The target is thioredoxin reductase (NADPH) from Bacillota.

Target sequence: MYDIIVVGGGPAGLTAAIYGLRNGKSVFVIEKSVFGGQIVNSPKVENIPGFDSISGDDFGDKLLEQAMGQGAEVTLENVTSIENLPIENVEGVTNPEEGFVVKTEEGDSYEGRTVILATGTTHRTLGLPGEEDLIGNGISFCAVCDGDFYRDKTVVMIGGGNSAFVESSLLVDIVGHLTILQDMPFFTADQKLQDQVLSGGEGKAEVETHVGTKILAYETEDADFGKKITGVRYEEAGAEKVAKCDGVFLAVGLVPENEAFGSLADLDERGYFVPENIVGTKTPGIFVAGDCCAKTLRQVATACSDGAYAAIAACDYLKK

Starting minibinder sequence: MSKEEERFMNKLRLARRMRRVYERGKLTEKNKEVFRQLLREIRREQPKYPGLLEEVKEAIEGV

Backbone model:
Amino acid sequence: MYDIIVVGGGPAGLTAAIYGLRNGKSVFVIEKSVFGGQIVNSPKVENIPGFDSISGDDFGDKLLEQAMGQGAEVTLENVTSIENLPIENVEGVTNPEEGFVVKTEEGDSYEGRTVILATGTTHRTLGLPGEEDLIGNGISFCAVCDGDFYRDKTVVMIGGGNSAFVESSLLVDIVGHLTILQDMPFFTADQKLQDQVLSGGEGKAEVETHVGTKILAYETEDADFGKKITGVRYEEAGAEKVAKCDGVFLAVGLVPENEAFGSLADLDERGYFVPENIVGTKTPGIFVAGDCCAKTLRQVATACSDGAYAAIAACDYLKK
Amino acid sequence: MSKEEERFMNKLRLARRMRRVYERGKLTEKNKEVFRQLLREIRREQPKYPGLLEEVKEAIEGV
């Protein structure tokens, strides 16, 4: 039986493991895909304090090695359910321990006194041919992470909601030209965000906008190490067009994967955990951390912060 | 990269990371068991992914 089971091996989960271990707790981390989380797909990250630049894969390496080196135990399995351990009424027991059984698709069961849900999110993609190979190599989800790579260059933003315009507000201070492609016949972003991006001015990117569009394909050419993006082919008012670009930012939404845990922790309408007291849930001994939670900023720094908070909350719970 | 190939690549990443901790003498007995199982899986599966030969070498060569 572990003191803390961490579901998810991204920055939030691995930070939680490190903080739990430093408080003398046993910690087990279960990751279904890749330790390090989504950041491993970013070839260059420039917004992690302490690093001018680091690849997301190298950062994930450092986090996992730190956690395991301090005693974290790990497995590559897919958690499917979390159930309460039965409390036996045994004569002479004054404070029976509560706990959880974490079950995996692989058929294993793990017992823990507390659970930290750090399941993250995934970026919604368009599903177009060749898209997965371009992610990290011409297609980005994060202007804060990748924007400087396109300094004075031409980029396309696919999306027209709040997240697209928040990302675009960073890009207009960095790139030379920004084309925004929105599927709806209008932008759904808040008017203040639209005004910030579209107002222009000295030192700002030239901004071009198109609404009522349908994205048809990514245009590419061969390069030394695979394909290089050269544009986005789209339909507008019945005509095919190409937005030439050096890179694409994709902001068509995020998908949390929290459905299996909705009986343990409240979800908002979009499927994100709604935490209590930063990381708490309606189920004593269960905590939530990172991008799987409702929040306005989803970055390595905020995920690490949540992970630290969740680990300390779990440690405090275990003192009771 | 296919879904199956991505899963194999993620096994290689984990093996590479566990190898470095193992070489420092810092893997727990549970993590050594996970590492040994992972190495068996990689060796068994690698013929299915000849395009990942360099990644396999980076992860497990000499182990």

All structures and binding outcomes described here are computed predictions, not measurements.

The first variant makes the change K30S in the binder's second helix, where the lysine rests against target E73. It is predicted to bind worse than the starting design, which remains the baseline. The serine still touches E73 and adds a hydrogen bond to it. A likely explanation is that this bond does not make up for losing a long, positively charged side chain beside an acidic one.

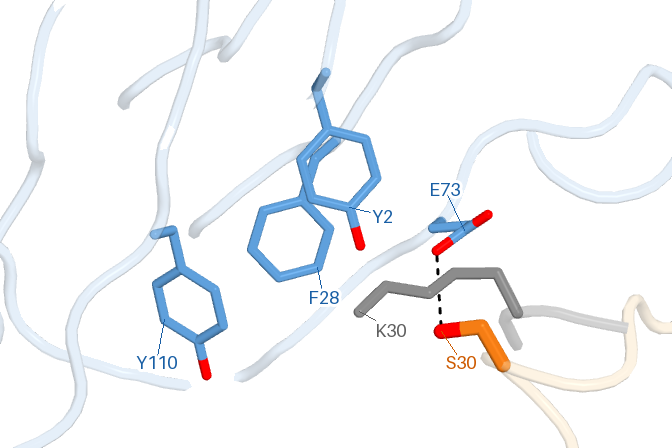
K30S near target Y2, F28, E73 and Y110, with the old side chain in gray, the new one in orange and target residues in blue. In every panel, a dashed line is a polar contact in that particular model; the description keeps to bonds found in a majority of the models.

S2T alters the binder's N-terminal loop, at a serine with no lasting hold on the target. Predicted affinity is essentially unchanged, and the baseline stands. The threonine only grazes target I135, G136 and N137, probably too lightly to matter.

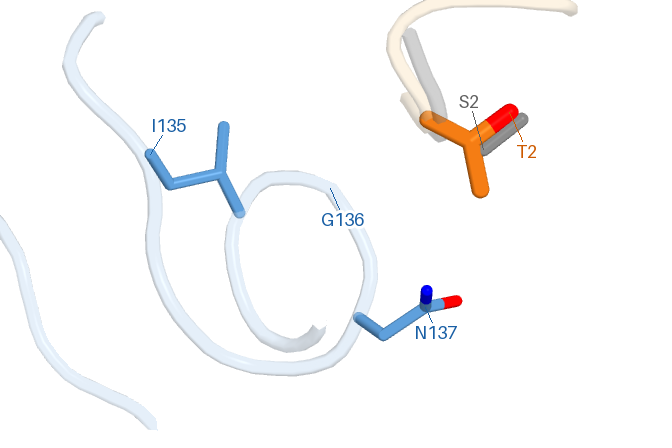
S2T beside target I135, G136 and N137, with the old binder overlaid on the new pose.

In the binder's first helix, L14Y replaces a leucine that lies against target F35 and L76. This change is expected to reduce affinity greatly and is dropped. The tyrosine keeps those partners and also reaches target V74 and T75. Elsewhere, binder R16 and R20 lose their salt bridges to target D61 and E65 respectively, while binder R24 gains one to E65. The bulky, polar-tipped ring may fit this hydrophobic patch poorly and shift the helix.

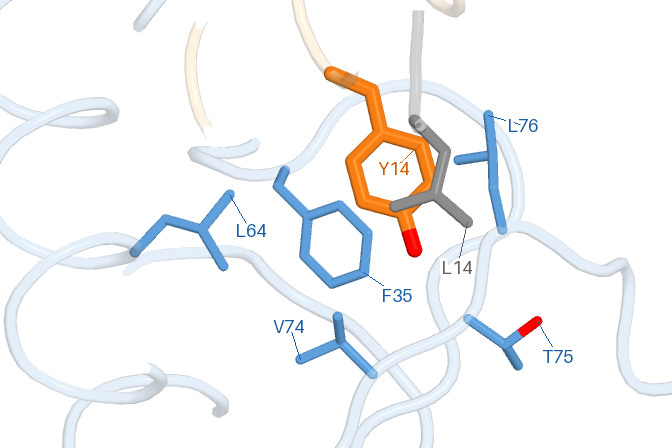
L14Y among target F35, L64, V74, T75 and L76.

L27I falls in the loop between the binder's first and second helices, where the leucine just brushes target M68. The change is computed to be neutral and is not kept. The isoleucine has no stable target partner, and binder N10 loses a hydrogen bond to target S33. The light touch on M68 apparently contributes little.

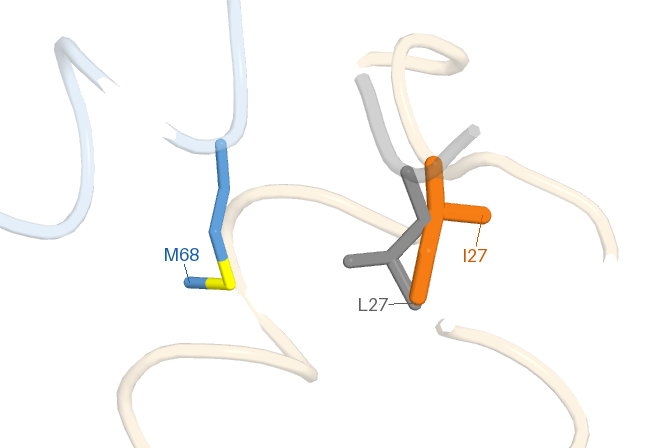
L27I shown with target M68.

Next in that loop, T28V replaces a threonine that sits against target G71 and E73 and hydrogen-bonds to the latter. The variant is predicted to bind better and becomes the baseline. Valine retains only the G71 contact, while binder R24 gains a salt bridge to target E65 and binder R16 loses its bridge to target D61. Valine is shaped like threonine but has a methyl in place of the hydroxyl, so it may be cheaper to strip of water as it meets the target loop.

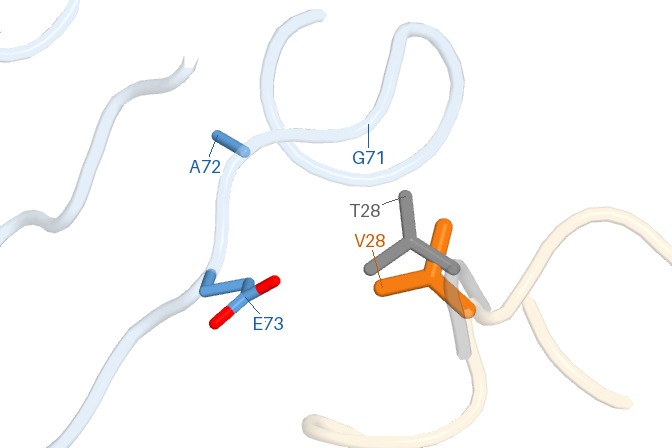
T28V next to target G71, A72 and E73.

With V28 in place, the next variant makes the change L14Y, this time at a leucine that leans only on target F35. Binding is again predicted to be far worse, so leucine stays. The tyrosine contacts target F35, V74 and L76. Binder N10 loses a hydrogen bond to target S33, and the backbone of binder M1 switches from target D146 to G136. The same result in both backgrounds suggests that the tyrosine itself fits badly, even though it touches more of the target.

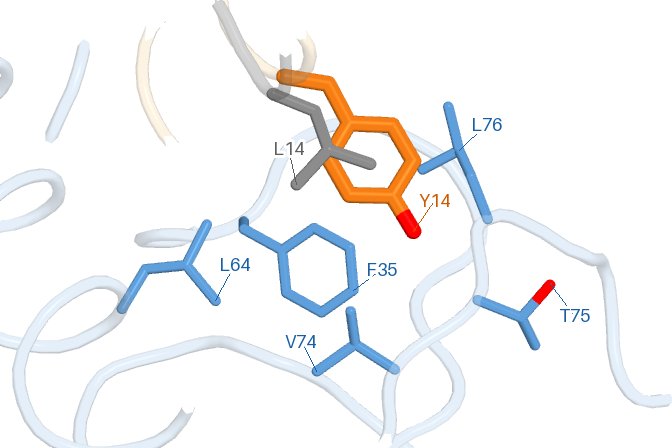
L14Y in the V28 background, with target F35, L64, V74, T75 and L76.

V28N puts an amide where the binder's valine meets target G71. The change is computed to be unfavorable, and valine is retained. The asparagine hydrogen-bonds to the backbone of G71, but binder K26 comes away from target G69. Both threonine and asparagine form a hydrogen bond here and both trail valine, which suggests that this spot prefers a nonpolar side chain.

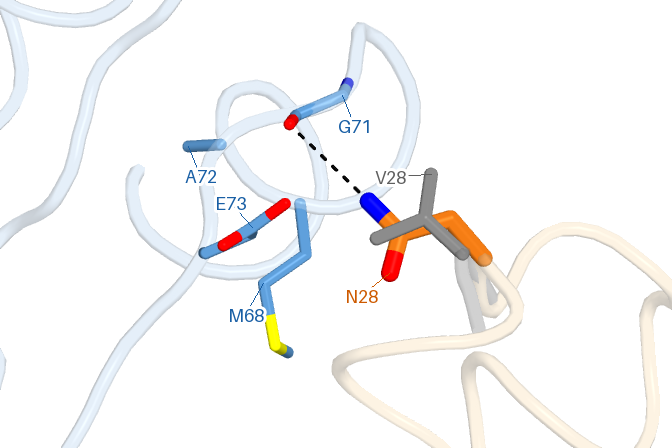
V28N with target M68, G71, A72 and E73.

M1Q changes the binder's first residue, whose backbone hydrogen-bonds to target D146. Affinity is expected to stay about the same, and the baseline holds. The glutamine makes no persistent contact, so the lost bond, at a presumably mobile chain end, seems dispensable.

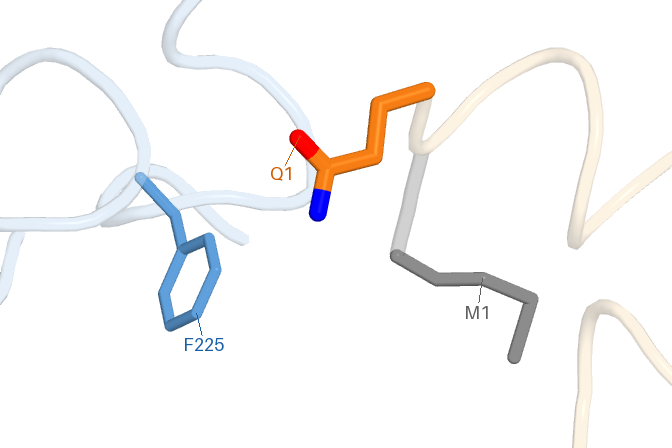
M1Q and target F225, with the old binder superimposed on the new pose.

Back in the first helix, R13K replaces an arginine that, in this baseline, only skims target V34, V40 and D57. The variant is predicted to bind about as well and is set aside. The lysine forms a salt bridge with D57. The arginine makes that same bridge in the starting design, so either positive residue can probably serve.

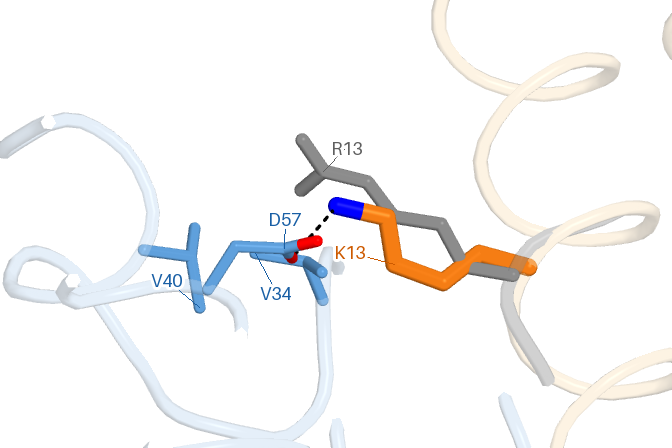
R13K near target V34, V40 and D57.

K11R makes the opposite swap in the same helix, at a lysine in faint contact with target L76. No real shift in affinity is predicted, and lysine stays. The arginine touches L76 just as faintly, consistent with a position at the rim of the interface.

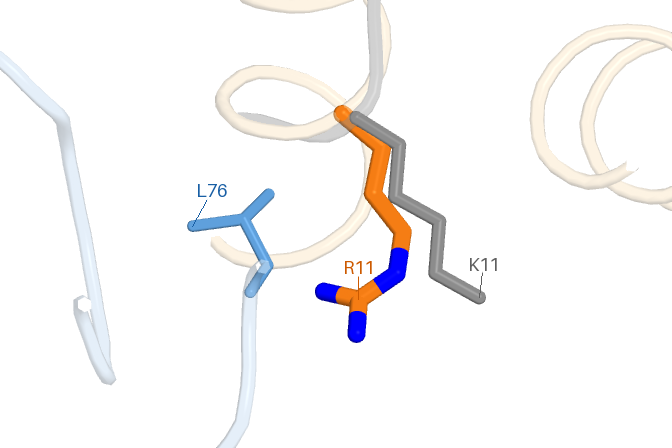
K11R alongside target L76.

One helical turn earlier, R7H replaces a binder arginine that has no regular partner on the target. The computed effect is neutral, leaving the baseline as it is. The histidine settles against target L76, but binder M1 loses its bond to target D146 and binder V28 its contact with target G71. The gain and losses may cancel.

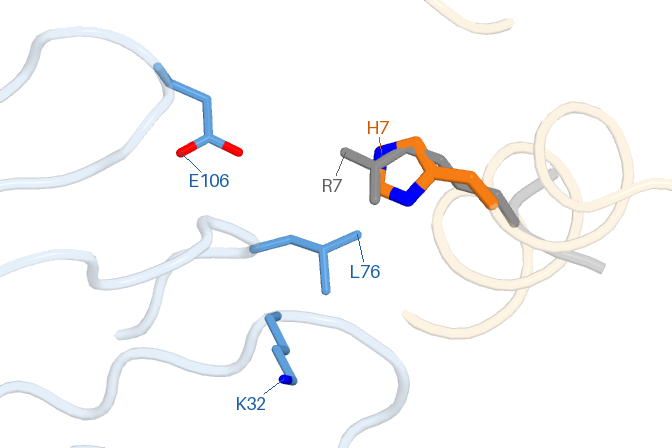
R7H with target K32, L76 and E106.

Toward the other end of that helix, R24K changes an arginine that forms a salt bridge with target E65. It is expected to leave affinity much as it is and is not adopted. The lysine scarcely reaches E65, and binder V28 slips off target G71. This bridge appears to add little, perhaps because binder R20 also pairs with E65.

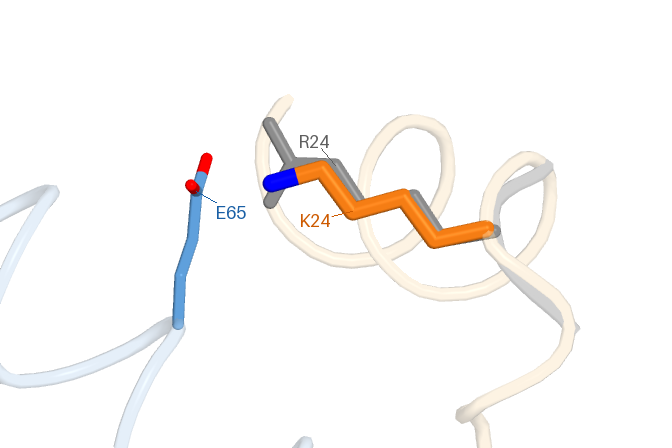
R24K beside target E65.

S2R returns to the binder's N-terminal loop, where the serine now lightly touches target G136. Predicted binding is about level with the baseline, so serine remains. The arginine lies more fully against G136, while binder M1 loses its backbone bond to target D146. As with threonine, contact from this position seems to count for little.

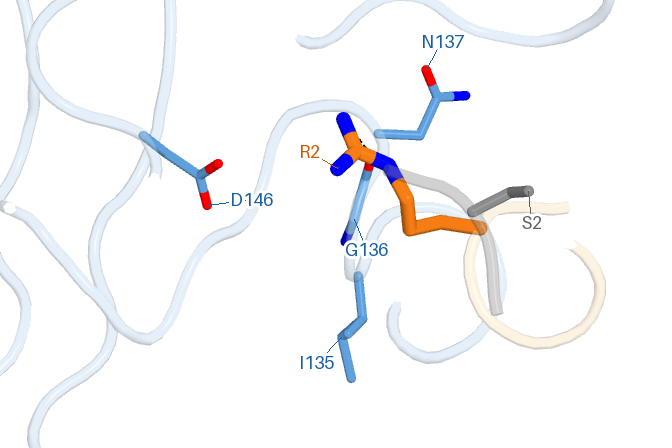
S2R near target I135, G136, N137 and D146.

R17S shortens a first-helix arginine that forms salt bridges with target D57 and D61 and presses against D61 and L64. The change is expected to enhance affinity and is carried forward. The serine sits against target L64 and E65 and hydrogen-bonds to E65, and binder R16 regains its salt bridge to target D61. Binder R13, R16 and R20 already face this acidic stretch, so removing an arginine from their midst may relieve crowding and charge repulsion.

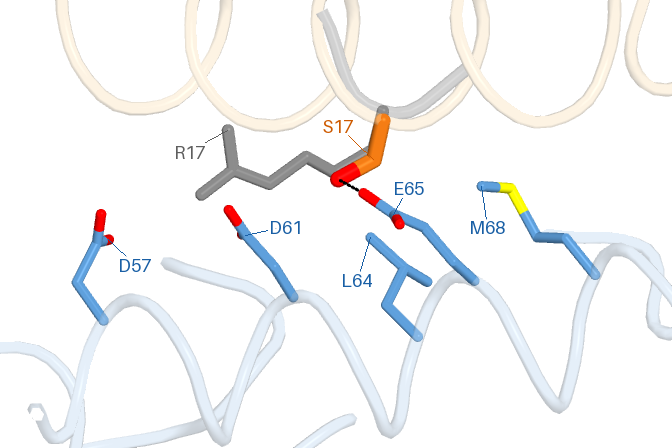
R17S among target D57, D61, L64, E65 and M68.

The best design overall combines T28V and R17S. It is predicted to bind far better than the starting design, and its interface is modelled with confidence.

Final sequence: MSKEEERFMNKLRLARSMRRVYERGKLVEKNKEVFRQLLREIRREQPKYPGLLEEVKEAIEGV

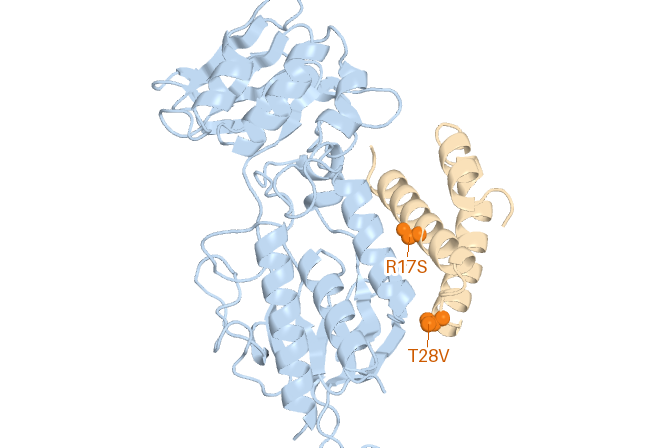
The final complex, with the target in pale blue, the binder in pale orange and the side chains changed by T28V and R17S as orange spheres.

Against this target, the predictions favor a first helix that offers both positive charge and hydrophobic packing. Binder R13, R16 and R20 meet the acidic target residues D57, D61 and E65, with lysine acceptable at position 13 and a small serine preferred over arginine at 17. Binder L14 covers target F35 and L76, while binder M18 and V21 cover target M68. On the flanks, binder N10 hydrogen-bonds to target S33, and binder N31 to the backbone of target A72 and V74. The roles of binder N10, R16, M18, R20, V21 and N31 rest on modelled contacts alone, since no variant changes them.

Beyond that helix, the predictions favor nonpolar valine at binder position 28, beside target G71, and lysine at binder position 30, beside target E73. They argue against tyrosine at 14, polar threonine or asparagine at 28, and serine at 30. The changes tried at binder positions 1, 2, 7, 11, 24 and 27 make little computed difference, and an added contact or hydrogen bond is not in itself a sign of better predicted binding.